# Designing a minibinder for an RNA 2',3'-cyclic phosphodiesterase

The target is RNA 2',3'-cyclic phosphodiesterase from Thermoproteota.

Target sequence: MSEPIRSFIAVDVTAKAVIEAVSRLQRELLSTGADLKPVELHNLHLTLIFLGEQPKRTLDEVAKKLEQLNFRRFEVEFRGVGAFPNSSSPRVIWVDVGRGRRELVDLAHAVRELVRDIAREDEEFTPHLTIARVKGPRNKEKLAEMIGRHSSDVFGAVEVSEVKLKRSILTPRGPIYSDLYVKRLSA

Starting binder, the first template: MLTAEELKKILDELVDSPFSRERKKELVLEVLKSLSREEFELFKEVNDEAMFKAAREGISDYEPDRKTLIAFGQVMHKFWKENYKNQ

All structures and binding changes here are computer predictions, not laboratory measurements.

## G58L and G73Y

What happens with G to L at position 58 and G to Y at position 73? The variant underperforms the template badly in silico. The binder's glycines only graze target L170 and P85, respectively, and after the swaps the binder cannot be placed reliably. Bulk may be the problem, but neither swap can be singled out.

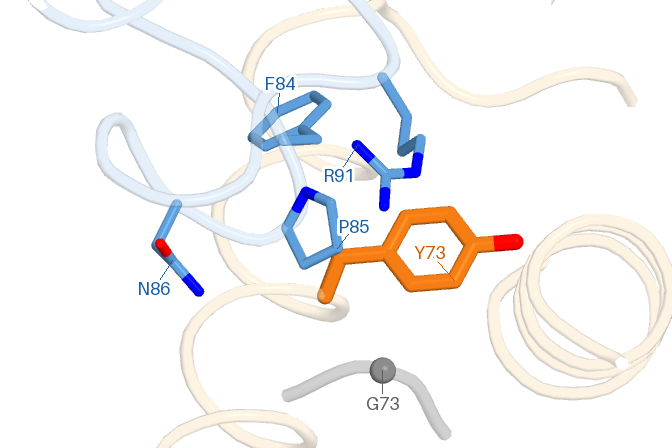
G73Y overlaid on the template's pose near P85 and R91, with the old side chain gray, the new one orange and target residues blue. In every panel, a dashed line is a polar contact in that particular model; only those that persist from model to model count as bonds in the text.

## G58D and Y62N

How do G to D at position 58 and Y to N at position 62 fare? Together they are predicted to strengthen binding, and this variant becomes the template. In the binder's loop, D58 gains a salt bridge to target K37 and rests against P175. N62 gives up the tyrosine's contacts with target F50 and H128 but adds a hydrogen bond to T47. Either swap could supply the gain.

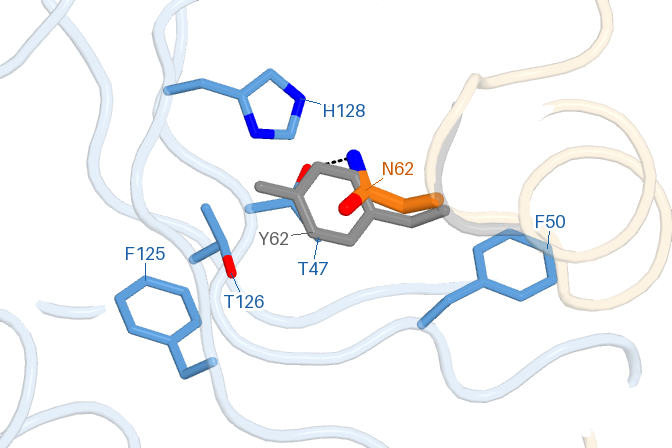
Y62N beside target T47, F50 and H128.

## D61N and E63D

What follows from D to N at position 61 with E to D at position 63? Binding is predicted to weaken sharply, so the template stays. These loop positions lose their salt bridges to target R133 and R6, respectively, and binder N62 loses its hydrogen bond to target T47. N61 still hydrogen-bonds to R133, which suggests that a neutral amide is a poor substitute for a charge.

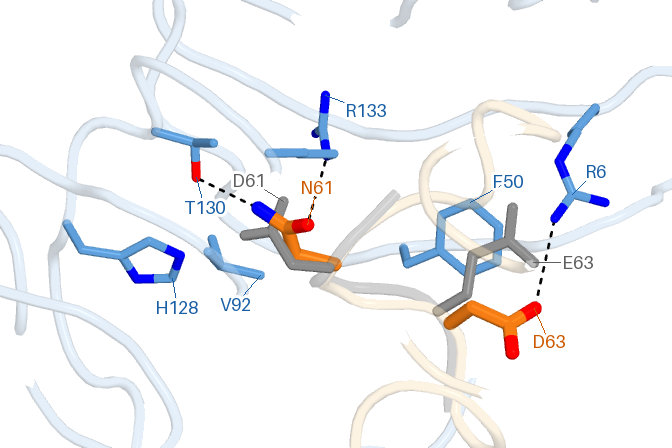
D61N and E63D among target R6, F50, T130 and R133.

## D61E and E63S

What about D to E at position 61 with E to S at position 63? This pair is predicted to impair binding severely. E61 keeps the aspartate's contacts, while S63 still touches target F50 but cannot form the salt bridge to R6. That loss is a likely cause, although binder A55 also loses contact with target R133.

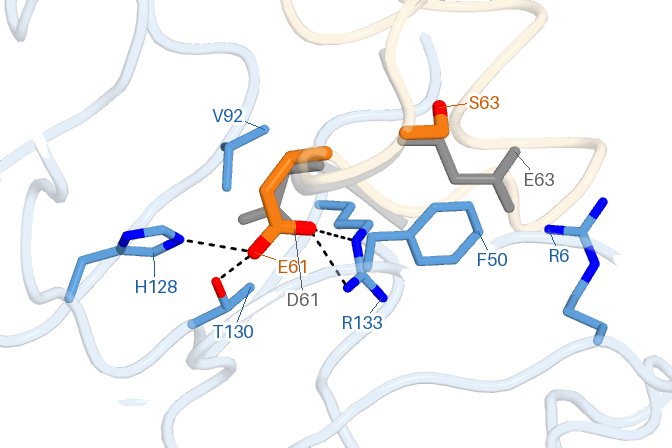
D61E and E63S with target R6, F50, H128 and R133.

## R21F and E63D

How does R to F at position 21 combine with E to D at position 63? The variant underperforms the template in silico. On binder helix 2, F21 still touches target E123 but lacks the arginine's salt bridges to E121 and E123. D63 holds on to target R6 this time, so suspicion falls on removing a positive charge from an acidic patch.

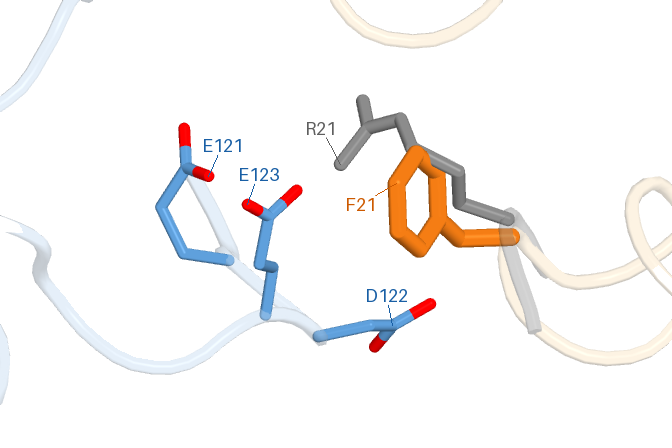
R21F facing target E121, D122 and E123.

## M51L and D58G

What do M to L at position 51 and D to G at position 58 do? They are predicted to weaken binding. On binder helix 3, L51 keeps the methionine's contact with target R91 but no longer reaches P85. Restoring glycine removes the salt bridge to target K37. Both losses may contribute.

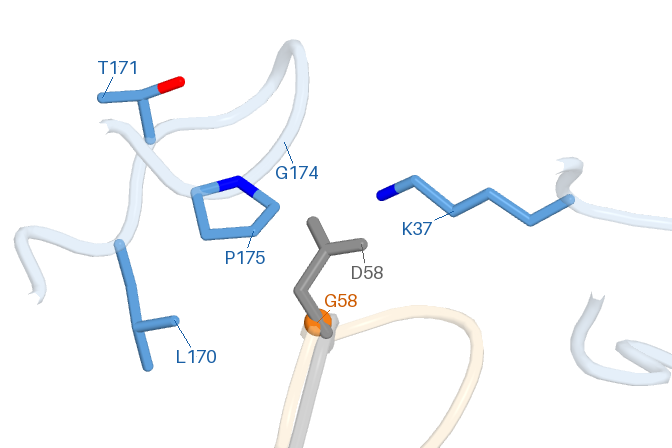
D58G near target K37, L170 and P175.

## F52H and K67N

What comes of F to H at position 52 plus K to N at position 67? In silico, the variant underperforms by a wide margin. In the template, F52 lies against target R91 and the stretch from V134 to P137, while K67 pairs with target E121. The swaps plausibly cost both nonpolar packing and a salt bridge, but the variant's placement is too uncertain to show its contacts.

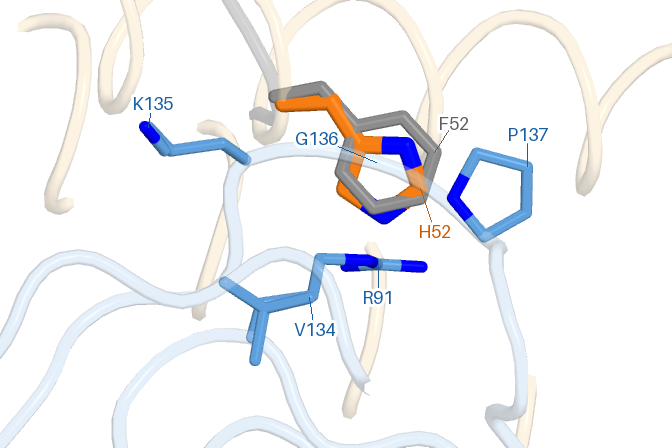
F52H with target R91 and V134 through P137.

## F52Y and D61N

How does the binder respond to F to Y at position 52 and D to N at position 61? The swaps are predicted to impair binding. Y52 preserves the ring's packing and adds a hydrogen bond to target R91, whereas N61 again forfeits the salt bridge to target R133. The missing charge is the likelier cause, and the tyrosine's own effect is unresolved.

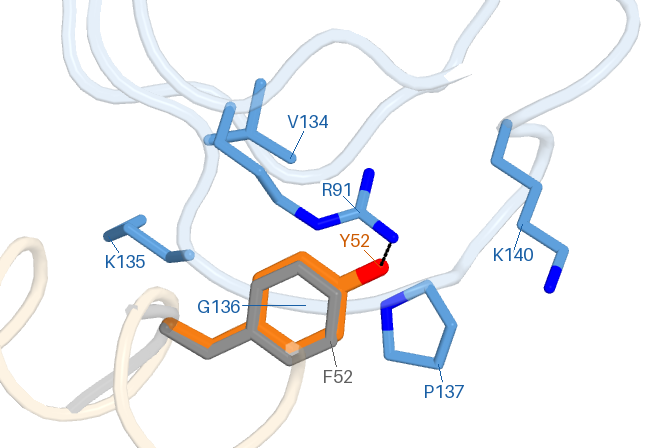
F52Y beside target R91, K135 and P137.

## D61E

What does D to E at position 61 do alone? Predicted binding is essentially unchanged, and the template keeps D61. The longer acid preserves the salt bridge to target R133 and the hydrogen bonds to H128 and T130, while extra packing against F84 and H128 brings no clear benefit. This points to the serine at position 63 as the liability in the earlier pairing with E61.

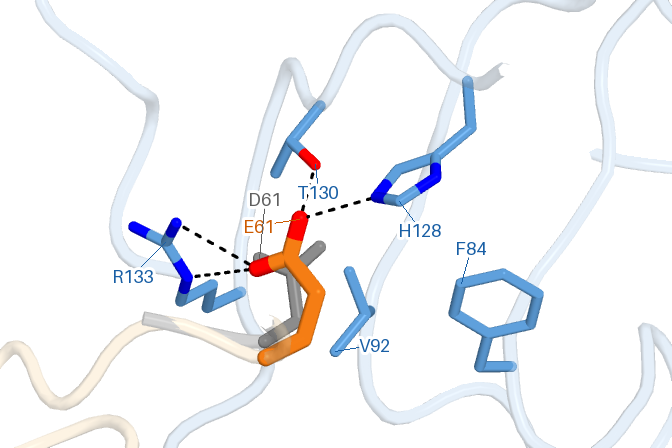
D61E among target F84, H128, T130 and R133.

## R66F

What is the effect of R to F at position 66? The variant outperforms the template in silico and replaces it. On binder helix 4, R66 sits close to another positive charge, target R133. Phenylalanine removes that charge and rests on target V92, so the gain probably reflects less repulsion, new hydrophobic contact, or both.

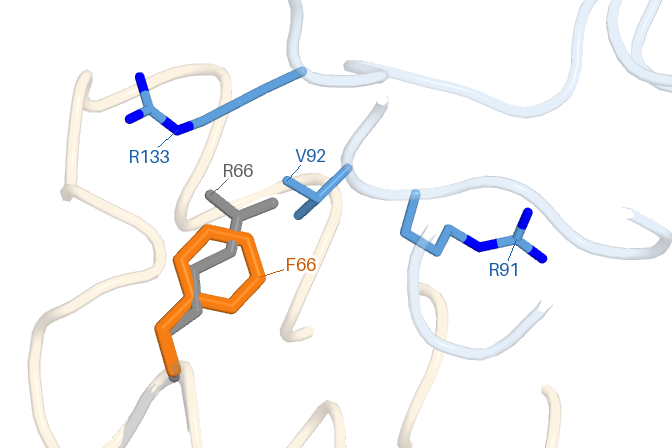
R66F near target R91, V92 and R133.

## A55T

How does A to T at position 55 compare? It is predicted to weaken binding. On helix 3, threonine gains a hydrogen bond to the backbone of target V134 but drops the alanine's contact with K135. Binder D61 also loses its salt bridge to target R133 and its packing against T130, suggesting that the branched side chain disturbs a more valuable neighboring interaction.

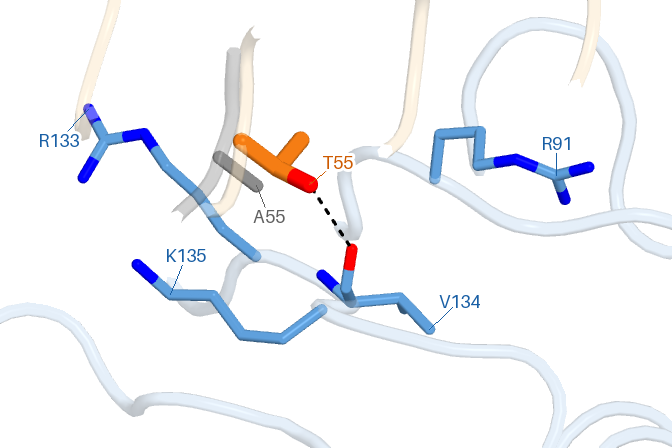
A55T beside target R133, V134 and K135.

## D61Q

What about D to Q at position 61? This swap is predicted to impair binding greatly. Glutamine hydrogen-bonds to target H128, T130 and R133 but forms no salt bridge, and binder A55 loses contact with R133. Since the similarly sized glutamate is tolerated, negative charge appears to matter more here than length.

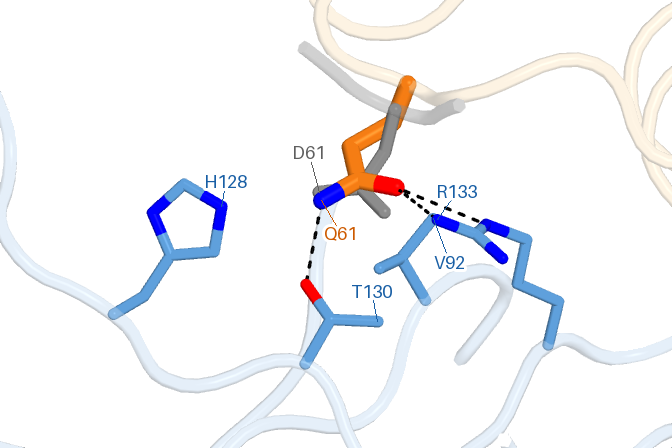
D61Q with target V92, H128, T130 and R133.

## D48L and G73D

Where do D to L at position 48 and G to D at position 73 lead? The result underperforms the template in silico. L48 still touches target R91, but the salt bridge to that arginine passes to binder D73, and binder M51 loses contact with target P85. The relocated acid may be less well positioned, though the two effects cannot be separated.

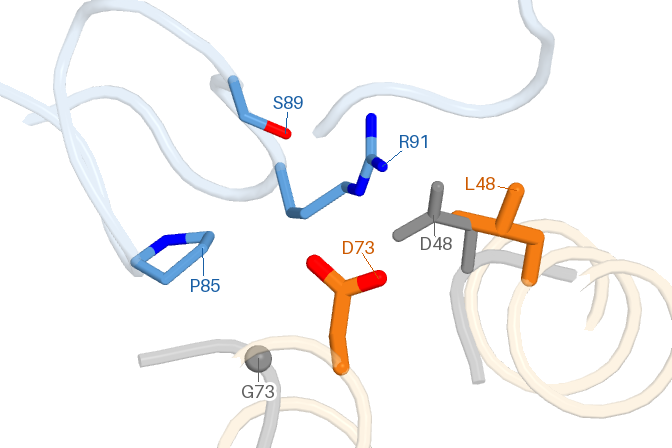
G73D and D48L around target P85, S89 and R91.

## S60D and I70Y

What happens with S to D at position 60 and I to Y at position 70? Weaker binding is predicted. Like the serine before it, D60 only skims the target, making no salt bridge to R133. On helix 4, Y70 keeps the contact with target F84 and adds one with P85. These contacts do not explain the decline.

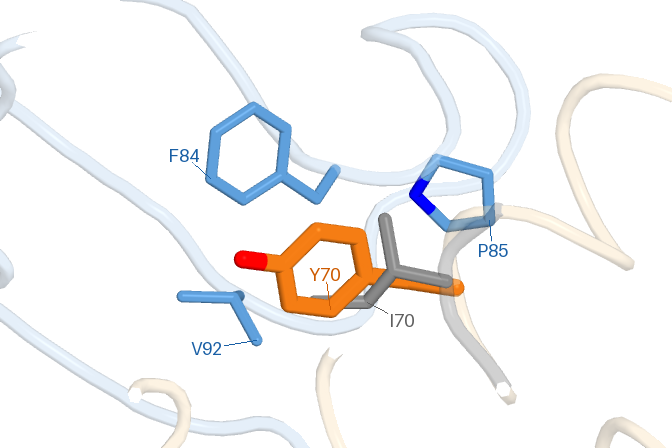
I70Y near target F84, P85 and V92.

## M51D

How does M to D at position 51 fare? It underperforms in silico, leaving the template as it is. Aspartate gains a salt bridge to target R91 but loses the methionine's contact with P85. Binder D48 already pairs with R91, so a second acid may add too little to repay the lost nonpolar packing.

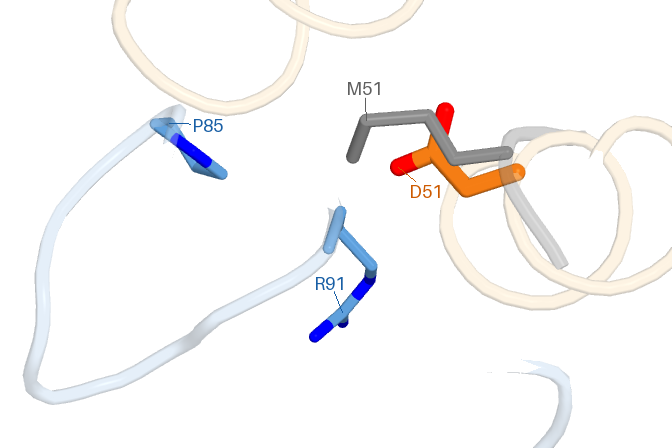
M51D beside target P85 and R91.

## The design with G58D, Y62N and R66F

The best design carries G to D at position 58, Y to N at position 62 and R to F at position 66. It far outperforms the starting binder in silico, and its interface is predicted with confidence.

Final sequence: MLTAEELKKILDELVDSPFSRERKKELVLEVLKSLSREEFELFKEVNDEAMFKAAREDISDNEPDFKTLIAFGQVMHKFWKENYKNQ

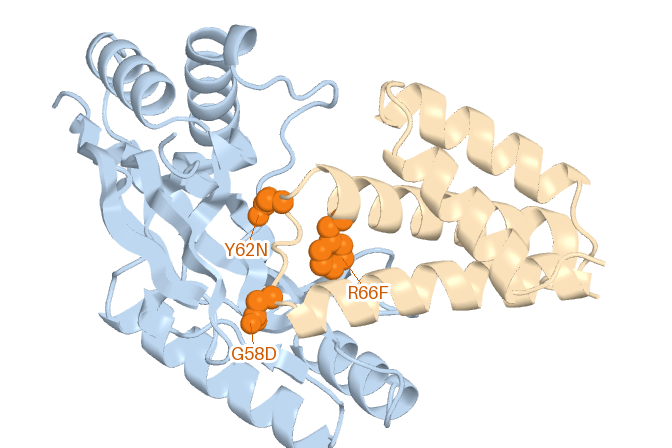
The final complex, with the target pale blue, the binder pale orange and side chains that differ from the start as orange spheres.

## What this target wants from a binder

The predictions favor a binder loop whose acids each meet a basic target residue. The clearest case is position 61, where either D or E pairs with target R133. Paired swaps also support E63 opposite target R6, and D58 opposite target K37, alongside N62 at target T47. At the target's acidic E121 the charges reverse, and binder R21 and K67 seem worth keeping, though neither is tested alone.

On the helices, the predictions favor nonpolar packing: F66 on target V92, M51 on target P85 and R91, and a small alanine at position 55. With less certainty, they support an aromatic F52 against target V134 to P137 and an acidic D48 at target R91.

They argue against neutralizing the loop's acids, putting a positive charge near target R133, or adding bulk at positions 58 and 73 together. An added hydrogen bond or salt bridge is no guarantee of stronger predicted binding, especially when it costs an existing interaction.